# Reading an antibody interface through its side chains

The starting design is an antibody Fv set against a carboxymuconolactone decarboxylase-like domain-containing protein from the Terrabacteria group. All structures and binding effects here are computed, not measured.

Target sequence: MTDRTPADAIRDRYRTTLGTVPQGVEDRLQLAGHLGRLPTEEALAALRHIVLTDNPLGPRIQQLVHFGQLLALNHPTPARIHARGALHTGATFTDLIGVTETALITAGVPAYALGTEIVAELVAAERT

Starting design: VH: QITLKESGPTLVKPTQTLTLTCTVSGFNYTYPFDHWIRQPPGKALEWLGVIFSIGGTEYNAAFMSRLTITKDNSKNQVVLTMNNMDPVDTATYYCARGGPRIPYTLYWGQGTLVTVSS VL: DIQMTQSPSSLSASVGDRVTITCKASQDINNFLAWYQQKPGKAPKLLIYDATTRNTGVPDRFSGSGYGTDFTFTISSLQPEDIATYFCQQAYDYVWTFGQGTKLEIK

Here is the predicted structure of the unmutated complex.
């Protein structure tokens, strides 16, 4: 008997693209399961899988672009997730700073401040 | 301390496939960049490729047709597979680790000499 | 590929001498340049990264400078334990390349 659920397949896709299942995604999956609405989450995860893994830019550049967009839109939690996603695909802290500086041009000091905060957190957490 | 150790055969015949395993122990990076590098006797180091924490790879174009790097995070192992070995591939093979702060190879294994000979 | 050309190929110097090794890149690599020390039978050891930054535990006598295409590695006062081969390495792109090495010997 295979005991995997549709939500488990969705979790696997997030692990494949982000290295983890973000808490917000886990909370959403539990709610959707409880209320019988997992088909929406399945469709979203399938679309995300295509865009994040089959992207013509490749996974590293896709994650860096994604990080920069989220900085400009001022979405801190997803921005942190995709900064970590970029590191999981081989981006460096210097790459993340380059994206952060680009966001300064596009969206000003708030985007820049958020990006530098995120990179500082990641630098402090990474041990050599 | 992070320690890297290469293991595998030391003698391979021409046309055979080489498989080397790098076992990593000690403190682990969250975002390791794991490299394979070789050094033919008396010659310069040659970078072969890198594997990232969730399995993505980049390879030296000169070797990519016959080179595969994989990893098993549950065993803390990084594996080099190189097909169709030739005597010119005789070298000391090293695994090495860096990360997003210092993306150069900060920690090196001791290396293993692989001789390709009839 | 970005080619790295080291000079000289070998060097003989006395204890206490200032030693200078150069590395030239075939294109601009900003500061994405490292220097390694390799003693016989041993793996390379990272000394300098990002052209000028000394790795933890590396003695002050080792230094690096340069930007763009021309890079210099200096040992300010040569010690007996510095007998080794020294390599530069570029990390500007995904295809890392190394210089051919400079063998340093004590007179």
């Amino acid at each position: 008997m295979t005991d995997r659920t549709p939500a488990d397949a969705i979790r696997d896709r997030y692990r494949t693209t982000l290295g983890t299942v973000p808490q917000g995604v886990e909370d959403r999956l539990q709610l959707a399961g409880h209320l019988g609405r997992l088909p929406t989450e399945e469709a979203l995860a399938a679309l995300r899988h295509i865009v994040l893994t089959d992207n013509p830019l490749g996974p590293r550049i896709q994650q860096l672009v994604h990080f920069g967009q989220l900085l400009a839109l001022n979405h801190p939690t997803p921005a942190r997730i995709h900064a970590r996603g970029a590191l999981h695909t081989g981006a460096t802290f210097t790459d993340l700073i380059g994206v952060t500086e680009t966001a300064l041009i596009t969206a000003g000091v708030p985007a820049y401040a958020l990006g530098t905060e995120i990179v500082a957190e990641l630098v402090a957490a990474e041990r050599t | 301390q992070i320690t890297l150790k290469e293991s595998g055969p030391t003698l391979v015949k021409p046309t055979q496939t080489l498989t080397l395993t790098c076992t990593v122990s000690g403190f682990n990076y969250t975002y390791p960049f794991d490299h394979w590098i070789r050094q033919p006797p008396g010659k310069a180091l040659e970078w072969l490729g890198v594997i990232f924490s969730i399995g993505g790879t980049e390879y030296n174009a000169a070797f990519m047709s016959r080179l595969t790097i994989t990893k098993d995070n549950s065993k803390n192992q990084v594996v080099l597979t190189m097909n169709n070995m030739d005597p010119v591939d005789t070298a000391t093979y090293y695994c090495a680790r860096g990360g997003p702060r210092i993306p150069y190879t900060l920690y090196w294994g001791q290396g293993t000499l692989v001789t390709v000979s009839s | 590929d970005i080619q790295m050309t080291q000079s000289p190929s070998s060097l003989s110097a006395s204890v206490g001498d200032r030693v200078t090794i150069t590395c030239k890149a075939s294109q601009d690599i900003n500061n994405f340049l490292a220097w390694y020390q390799q003693k016989p039978g041993k793996a390379p050891k990272l000394l300098i990264y990002d052209a000028t930054t000394r790795n933890t535990g590396v003695p002050d006598r080792f230094s690096g400078s340069g930007y763009g295409t021309d890079f210099t590695f200096t040992i300010s006062s040569l010690q007996p334990e510095d007998i080794a081969t020294y390599f530069c390495q570029q990390a500007y792109d995904y295809v890392w390349t190394f210089g051919q090495g400079t063998k340093l010997e004590i007179k």

Numbering runs sequentially along each chain. Heavy-chain Y31, F33, F52, S53, I54, P100, R101 and P103 surround a helix end and turn spanning target R84 to F93. Heavy-chain F27, Y29 and T30 meet the target's tail, E126 to T128, while heavy-chain E58 and light-chain Y94 engage target R60. Each candidate is compared with its parent, the best design so far.

## 1. Heavy-chain S53R/E58Q/R101S

Q: What does redistributing charge through S53R/E58Q/R101S do?

A: Predicted binding is far weaker. In the parent, S53 hydrogen-bonds to target H88, E58 forms a salt bridge with target R60, and R101 contacts target F93 and V123. The candidate cannot be placed reliably, and no single change can be blamed.

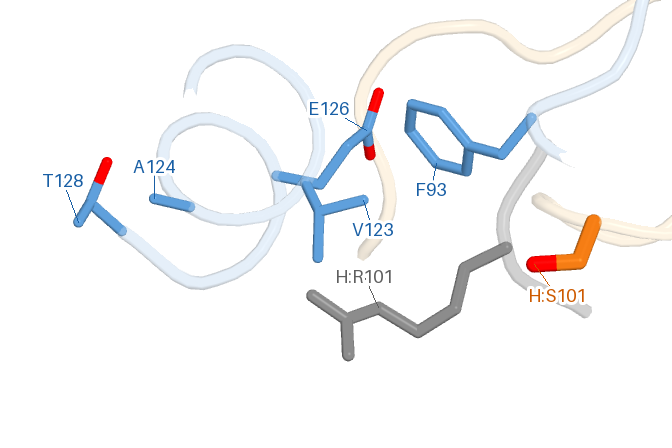
Heavy-chain R101S near target F93, V123 and E126, with the old side chain gray, the new one orange and target residues blue. Only one of the repeated predictions is pictured each time, with dashes for its possible hydrogen bonds; the description keeps to bonds found in a majority of the models.

## 2. Heavy-chain P100N

Q: How does P100N fare in CDR-H3?

A: The calculation strongly disfavors it. Proline nestles against target L87, T92 and F93, with a backbone hydrogen bond to F93, whereas asparagine yields no dependable pose. The ring probably supplies both nonpolar surface and a restrained loop shape.

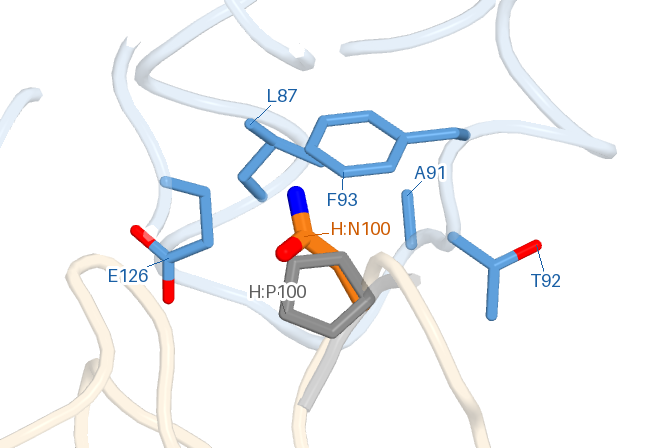
Heavy-chain P100N, overlaid on the parent's pose, near target L87, T92 and F93.

## 3. Heavy-chain Y107R

Q: What follows from Y107R at the base of CDR-H3?

A: It is predicted to be harmful. Tyrosine only grazes target T128, and arginine makes no lasting contact. Heavy-chain Y31 also loses its packing with target R84, suggesting an indirect effect on the neighboring loop.

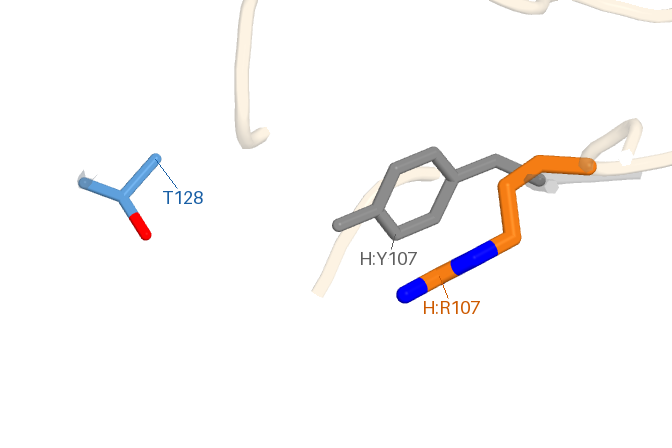
Heavy-chain Y107R beside target T128.

## 4. Heavy-chain Y29F

Q: What happens when Y29F removes a hydroxyl from CDR-H1?

A: Predicted binding is stronger, and this candidate becomes the parent. Tyrosine rests against target R127 and T128, while phenylalanine merely brushes E126 and T128. These contacts do not explain the gain.

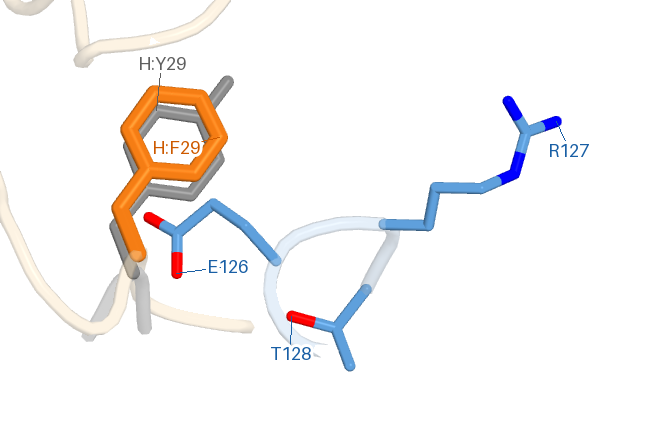
Heavy-chain Y29F near target E126, R127 and T128.

## 5. Heavy-chain F29Y/G56T with light-chain F32R

Q: What about restoring that tyrosine in heavy-chain F29Y/G56T, together with light-chain F32R?

A: The combination is favored by the calculation and carried forward. Heavy-chain Y29 skims target E126, and T56 in CDR-H2 lightly meets target P59, H88 and T89, where glycine has no steady contact. In CDR-L1, arginine gives up phenylalanine's packing with target T94. The credit cannot be divided among the changes.

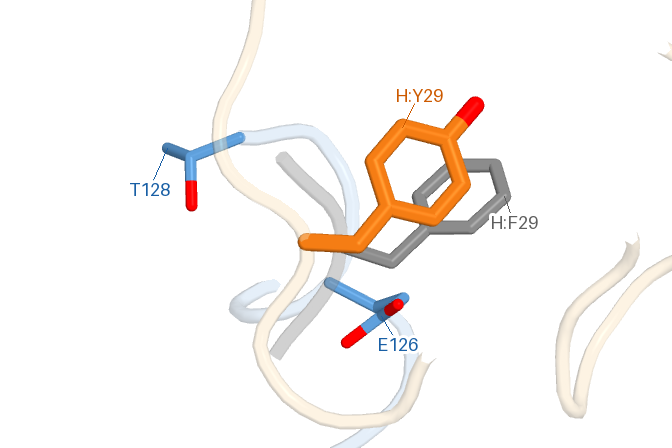
Heavy-chain F29Y near target E126 and T128.

## 6. Heavy-chain F52Q/I54T

Q: How does a more polar CDR-H2, with F52Q/I54T, compare?

A: Predicted binding is much weaker. Q52 still lies against target T89 and G90. T54 keeps isoleucine's contact with target H88 and adds a hydrogen bond to its backbone, but loses target T89. The salt bridge from heavy-chain E58 to target R60 also disappears. The new bond may be poor compensation for lost nonpolar surface.

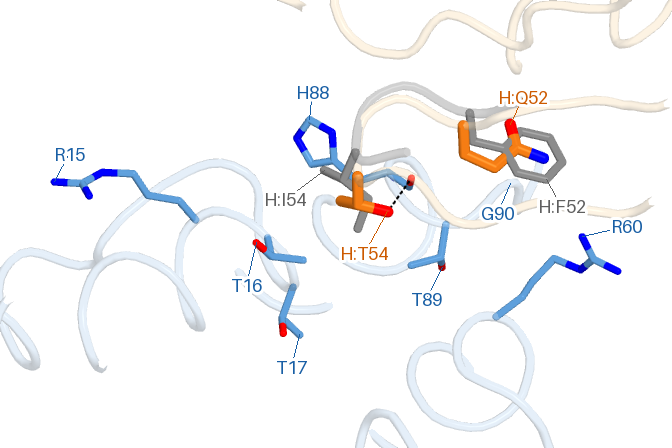
Heavy-chain F52Q/I54T near target T17, R60, H88, T89 and G90.

## 7. Heavy-chain Y31F/P100T

Q: What results from changing CDR-H1 and CDR-H3 together with Y31F/P100T?

A: The pair is predicted to be very harmful. The parent's Y31 lies along target R84, L87 and H88, and its P100 holds target L87, T92 and F93. The candidate's placement is uncertain. Given candidate 2, losing proline is the likelier cause, though Y31F is not tested alone.

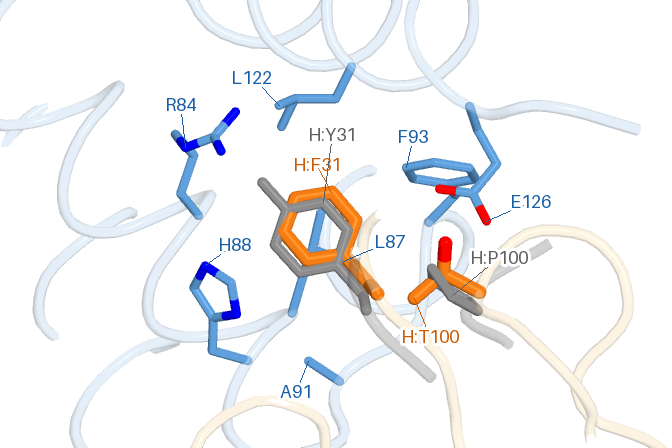
Heavy-chain Y31F/P100T near target R84, L87, H88 and F93.

## 8. Heavy-chain T30H/G99T

Q: What do the larger side chains of T30H/G99T do in those same loops?

A: The calculation favors them, giving a new parent. Where T30 only brushes target H88 and E126, H30 settles against E126 and T128 and bonds backbone to backbone with E126. T99 just reaches target E126, unlike glycine.

Heavy-chain F27 and Y29 gain packing with the tail, and N28 gains a backbone hydrogen bond with target T128. A better-held tail plausibly outweighs the loss of heavy-chain E58's salt bridge to target R60, although neither change is isolated.

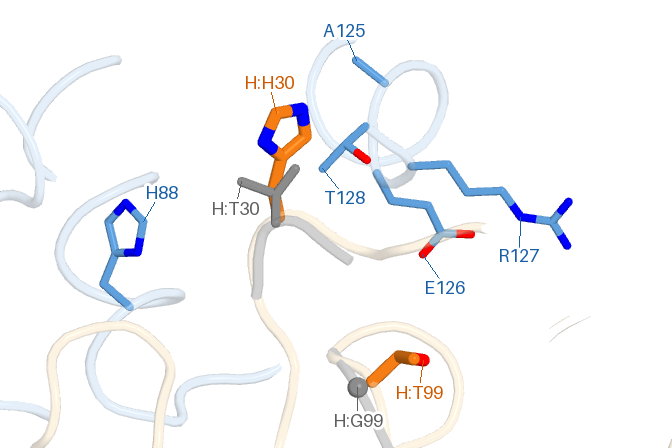
Heavy-chain T30H/G99T near target H88, E126, R127 and T128.

## 9. Heavy-chain Y29K/F52L

Q: What is the effect of exchanging aromatic rings for lysine and leucine in Y29K/F52L?

A: This candidate is heavily disfavored by the calculation. L52 preserves contact with target T89 and G90, but K29 loses tyrosine's hold on target E126 and R127. Heavy-chain F27's packing and the backbone bonds of N28 and H30 go too. Release of the tail may explain the drop, though the smaller leucine could contribute.

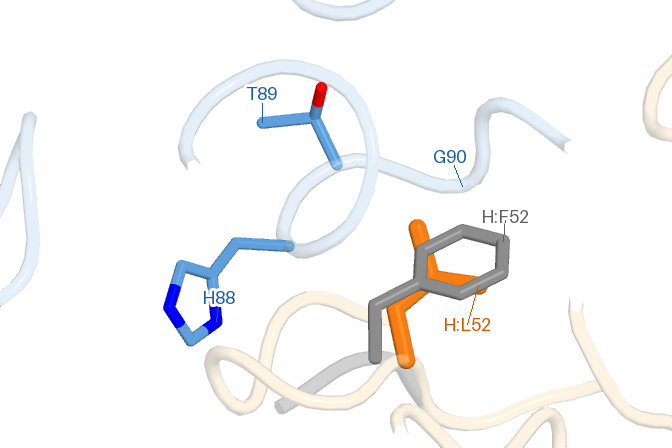
Heavy-chain F52L near target H88, T89 and G90.

## 10. Heavy-chain Y29W/Y31H/S53G

Q: Where does Y29W/Y31H/S53G rank?

A: Its predicted binding is far weaker. W29 keeps tyrosine's contacts, H31 trades packing with target R84 for a hydrogen bond to target E126, and G53 loses serine's hydrogen bonds to target H88. Heavy-chain R101 also loses a salt bridge with target E126. New contacts from heavy-chain N28, H30 and F33 apparently cannot compensate.

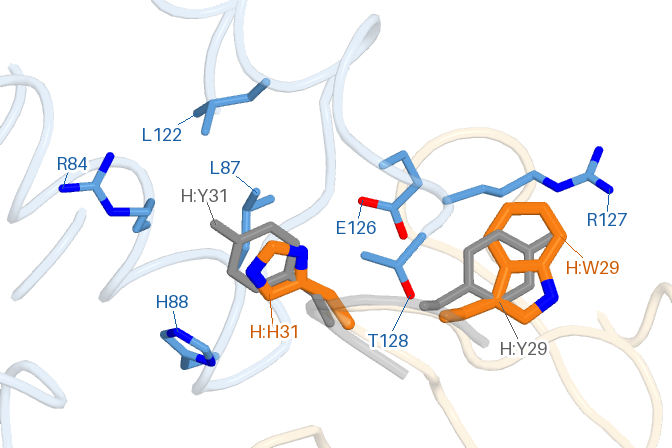
Heavy-chain Y29W/Y31H near target R84, L87, H88, E126 and R127.

## 11. Heavy-chain S53Y

Q: What if S53Y puts a ring beside target H88?

A: The change is predicted to be harmful. Packing replaces serine's hydrogen bonds to that histidine's side chain and backbone, and heavy-chain Y31 loses target R84. A short side chain probably positions its hydroxyl better here.

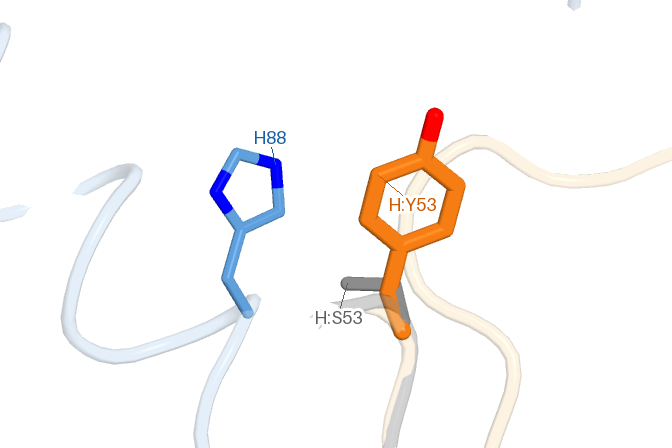
Heavy-chain S53Y beside target H88.

## 12. Heavy-chain H30Y

Q: How does H30Y fare against the tail?

A: It is predicted to be harmless but no real advance, so the parent stays. Packing shifts from target E126 and T128 to R127 and T128, and heavy-chain R101 gains a hydrogen bond to target V123. The backbone bond with target E126 survives, which may be why either ring serves.

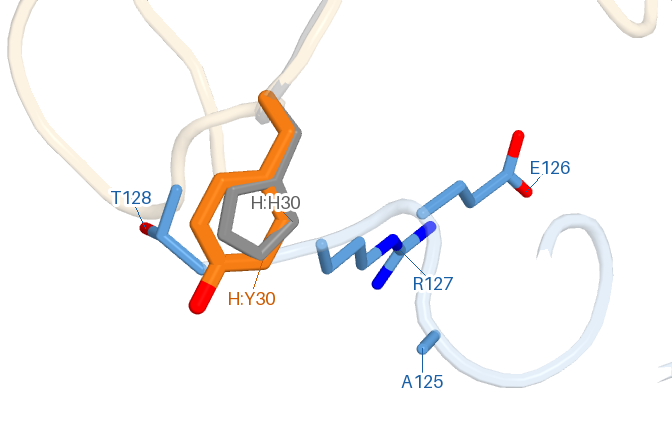
Heavy-chain H30Y near target A125, E126, R127 and T128.

## 13. Heavy-chain N28D/F33I/P103Y

Q: What comes of N28D/F33I/P103Y?

A: The calculation disfavors it by a wide margin. D28 loses the backbone bond with target T128, and I33 retains little of phenylalanine's contact with target G90. Y103 reaches G90 as well as proline's partner, target T92. Either loss could matter, as could altered loop shape.

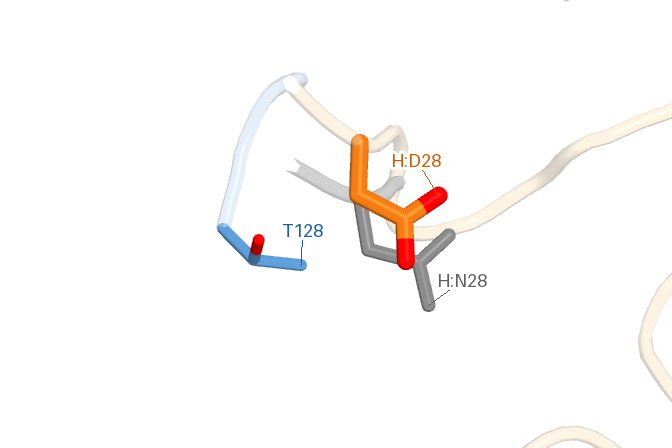
Heavy-chain N28D beside target T128.

## 14. Heavy-chain F27H/S53D

Q: How does the added polarity of F27H/S53D play out?

A: Predicted binding is weaker. H27 only grazes target R127, where phenylalanine packs. D53 still hydrogen-bonds to target H88's side chain but not its backbone, perhaps because aspartate lacks serine's donor hydroxyl. These losses seem to outweigh a new bond from heavy-chain H30 to target A125.

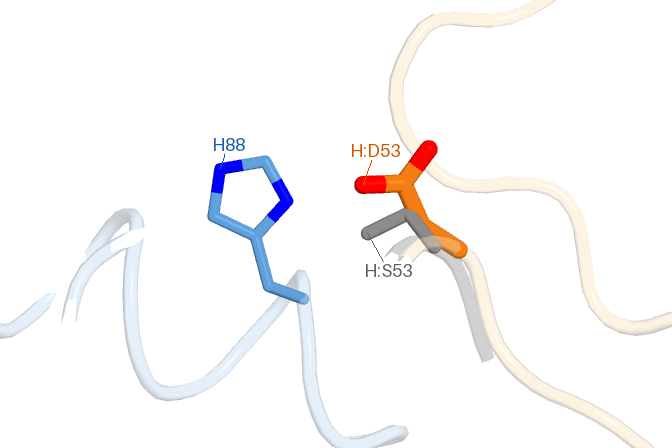
Heavy-chain S53D beside target H88.

## What the predictions favor

Candidate 8 is the overall best, with a confidently modelled interface and far stronger predicted binding than the start. It carries heavy-chain T30H/G56T/G99T and light-chain F32R.

Final design: VH: QITLKESGPTLVKPTQTLTLTCTVSGFNYHYPFDHWIRQPPGKALEWLGVIFSIGTTEYNAAFMSRLTITKDNSKNQVVLTMNNMDPVDTATYYCARGTPRIPYTLYWGQGTLVTVSS VL: DIQMTQSPSSLSASVGDRVTITCKASQDINNRLAWYQQKPGKAPKLLIYDATTRNTGVPDRFSGSGYGTDFTFTISSLQPEDIATYFCQQAYDYVWTFGQGTKLEIK

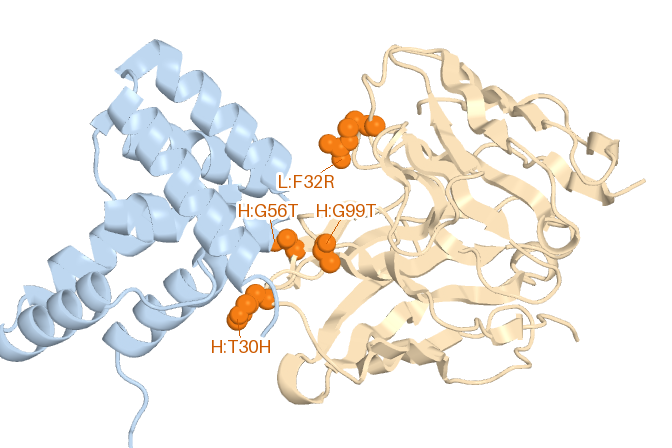
The whole final complex, with the target pale blue, the binder pale orange and side chains that differ from the start as orange spheres.

Around target R84 to F93, the predictions favor a rigid proline at heavy-chain position 100 and a small hydrogen-bond donor at 53. Combined changes suggest, less directly, keeping heavy-chain Y31, F33 and F52 aromatic and I54 nonpolar.

Along the target's tail, they favor backbone pairing through heavy-chain positions 28 and 30, supported by rings: phenylalanine at 27, tyrosine or phenylalanine at 29, and histidine or tyrosine at 30. They argue against arginine at heavy-chain 107, and against changes that replace P100, disturb the hydrogen bonds to target H88 or loosen the tail, even when new contacts appear elsewhere.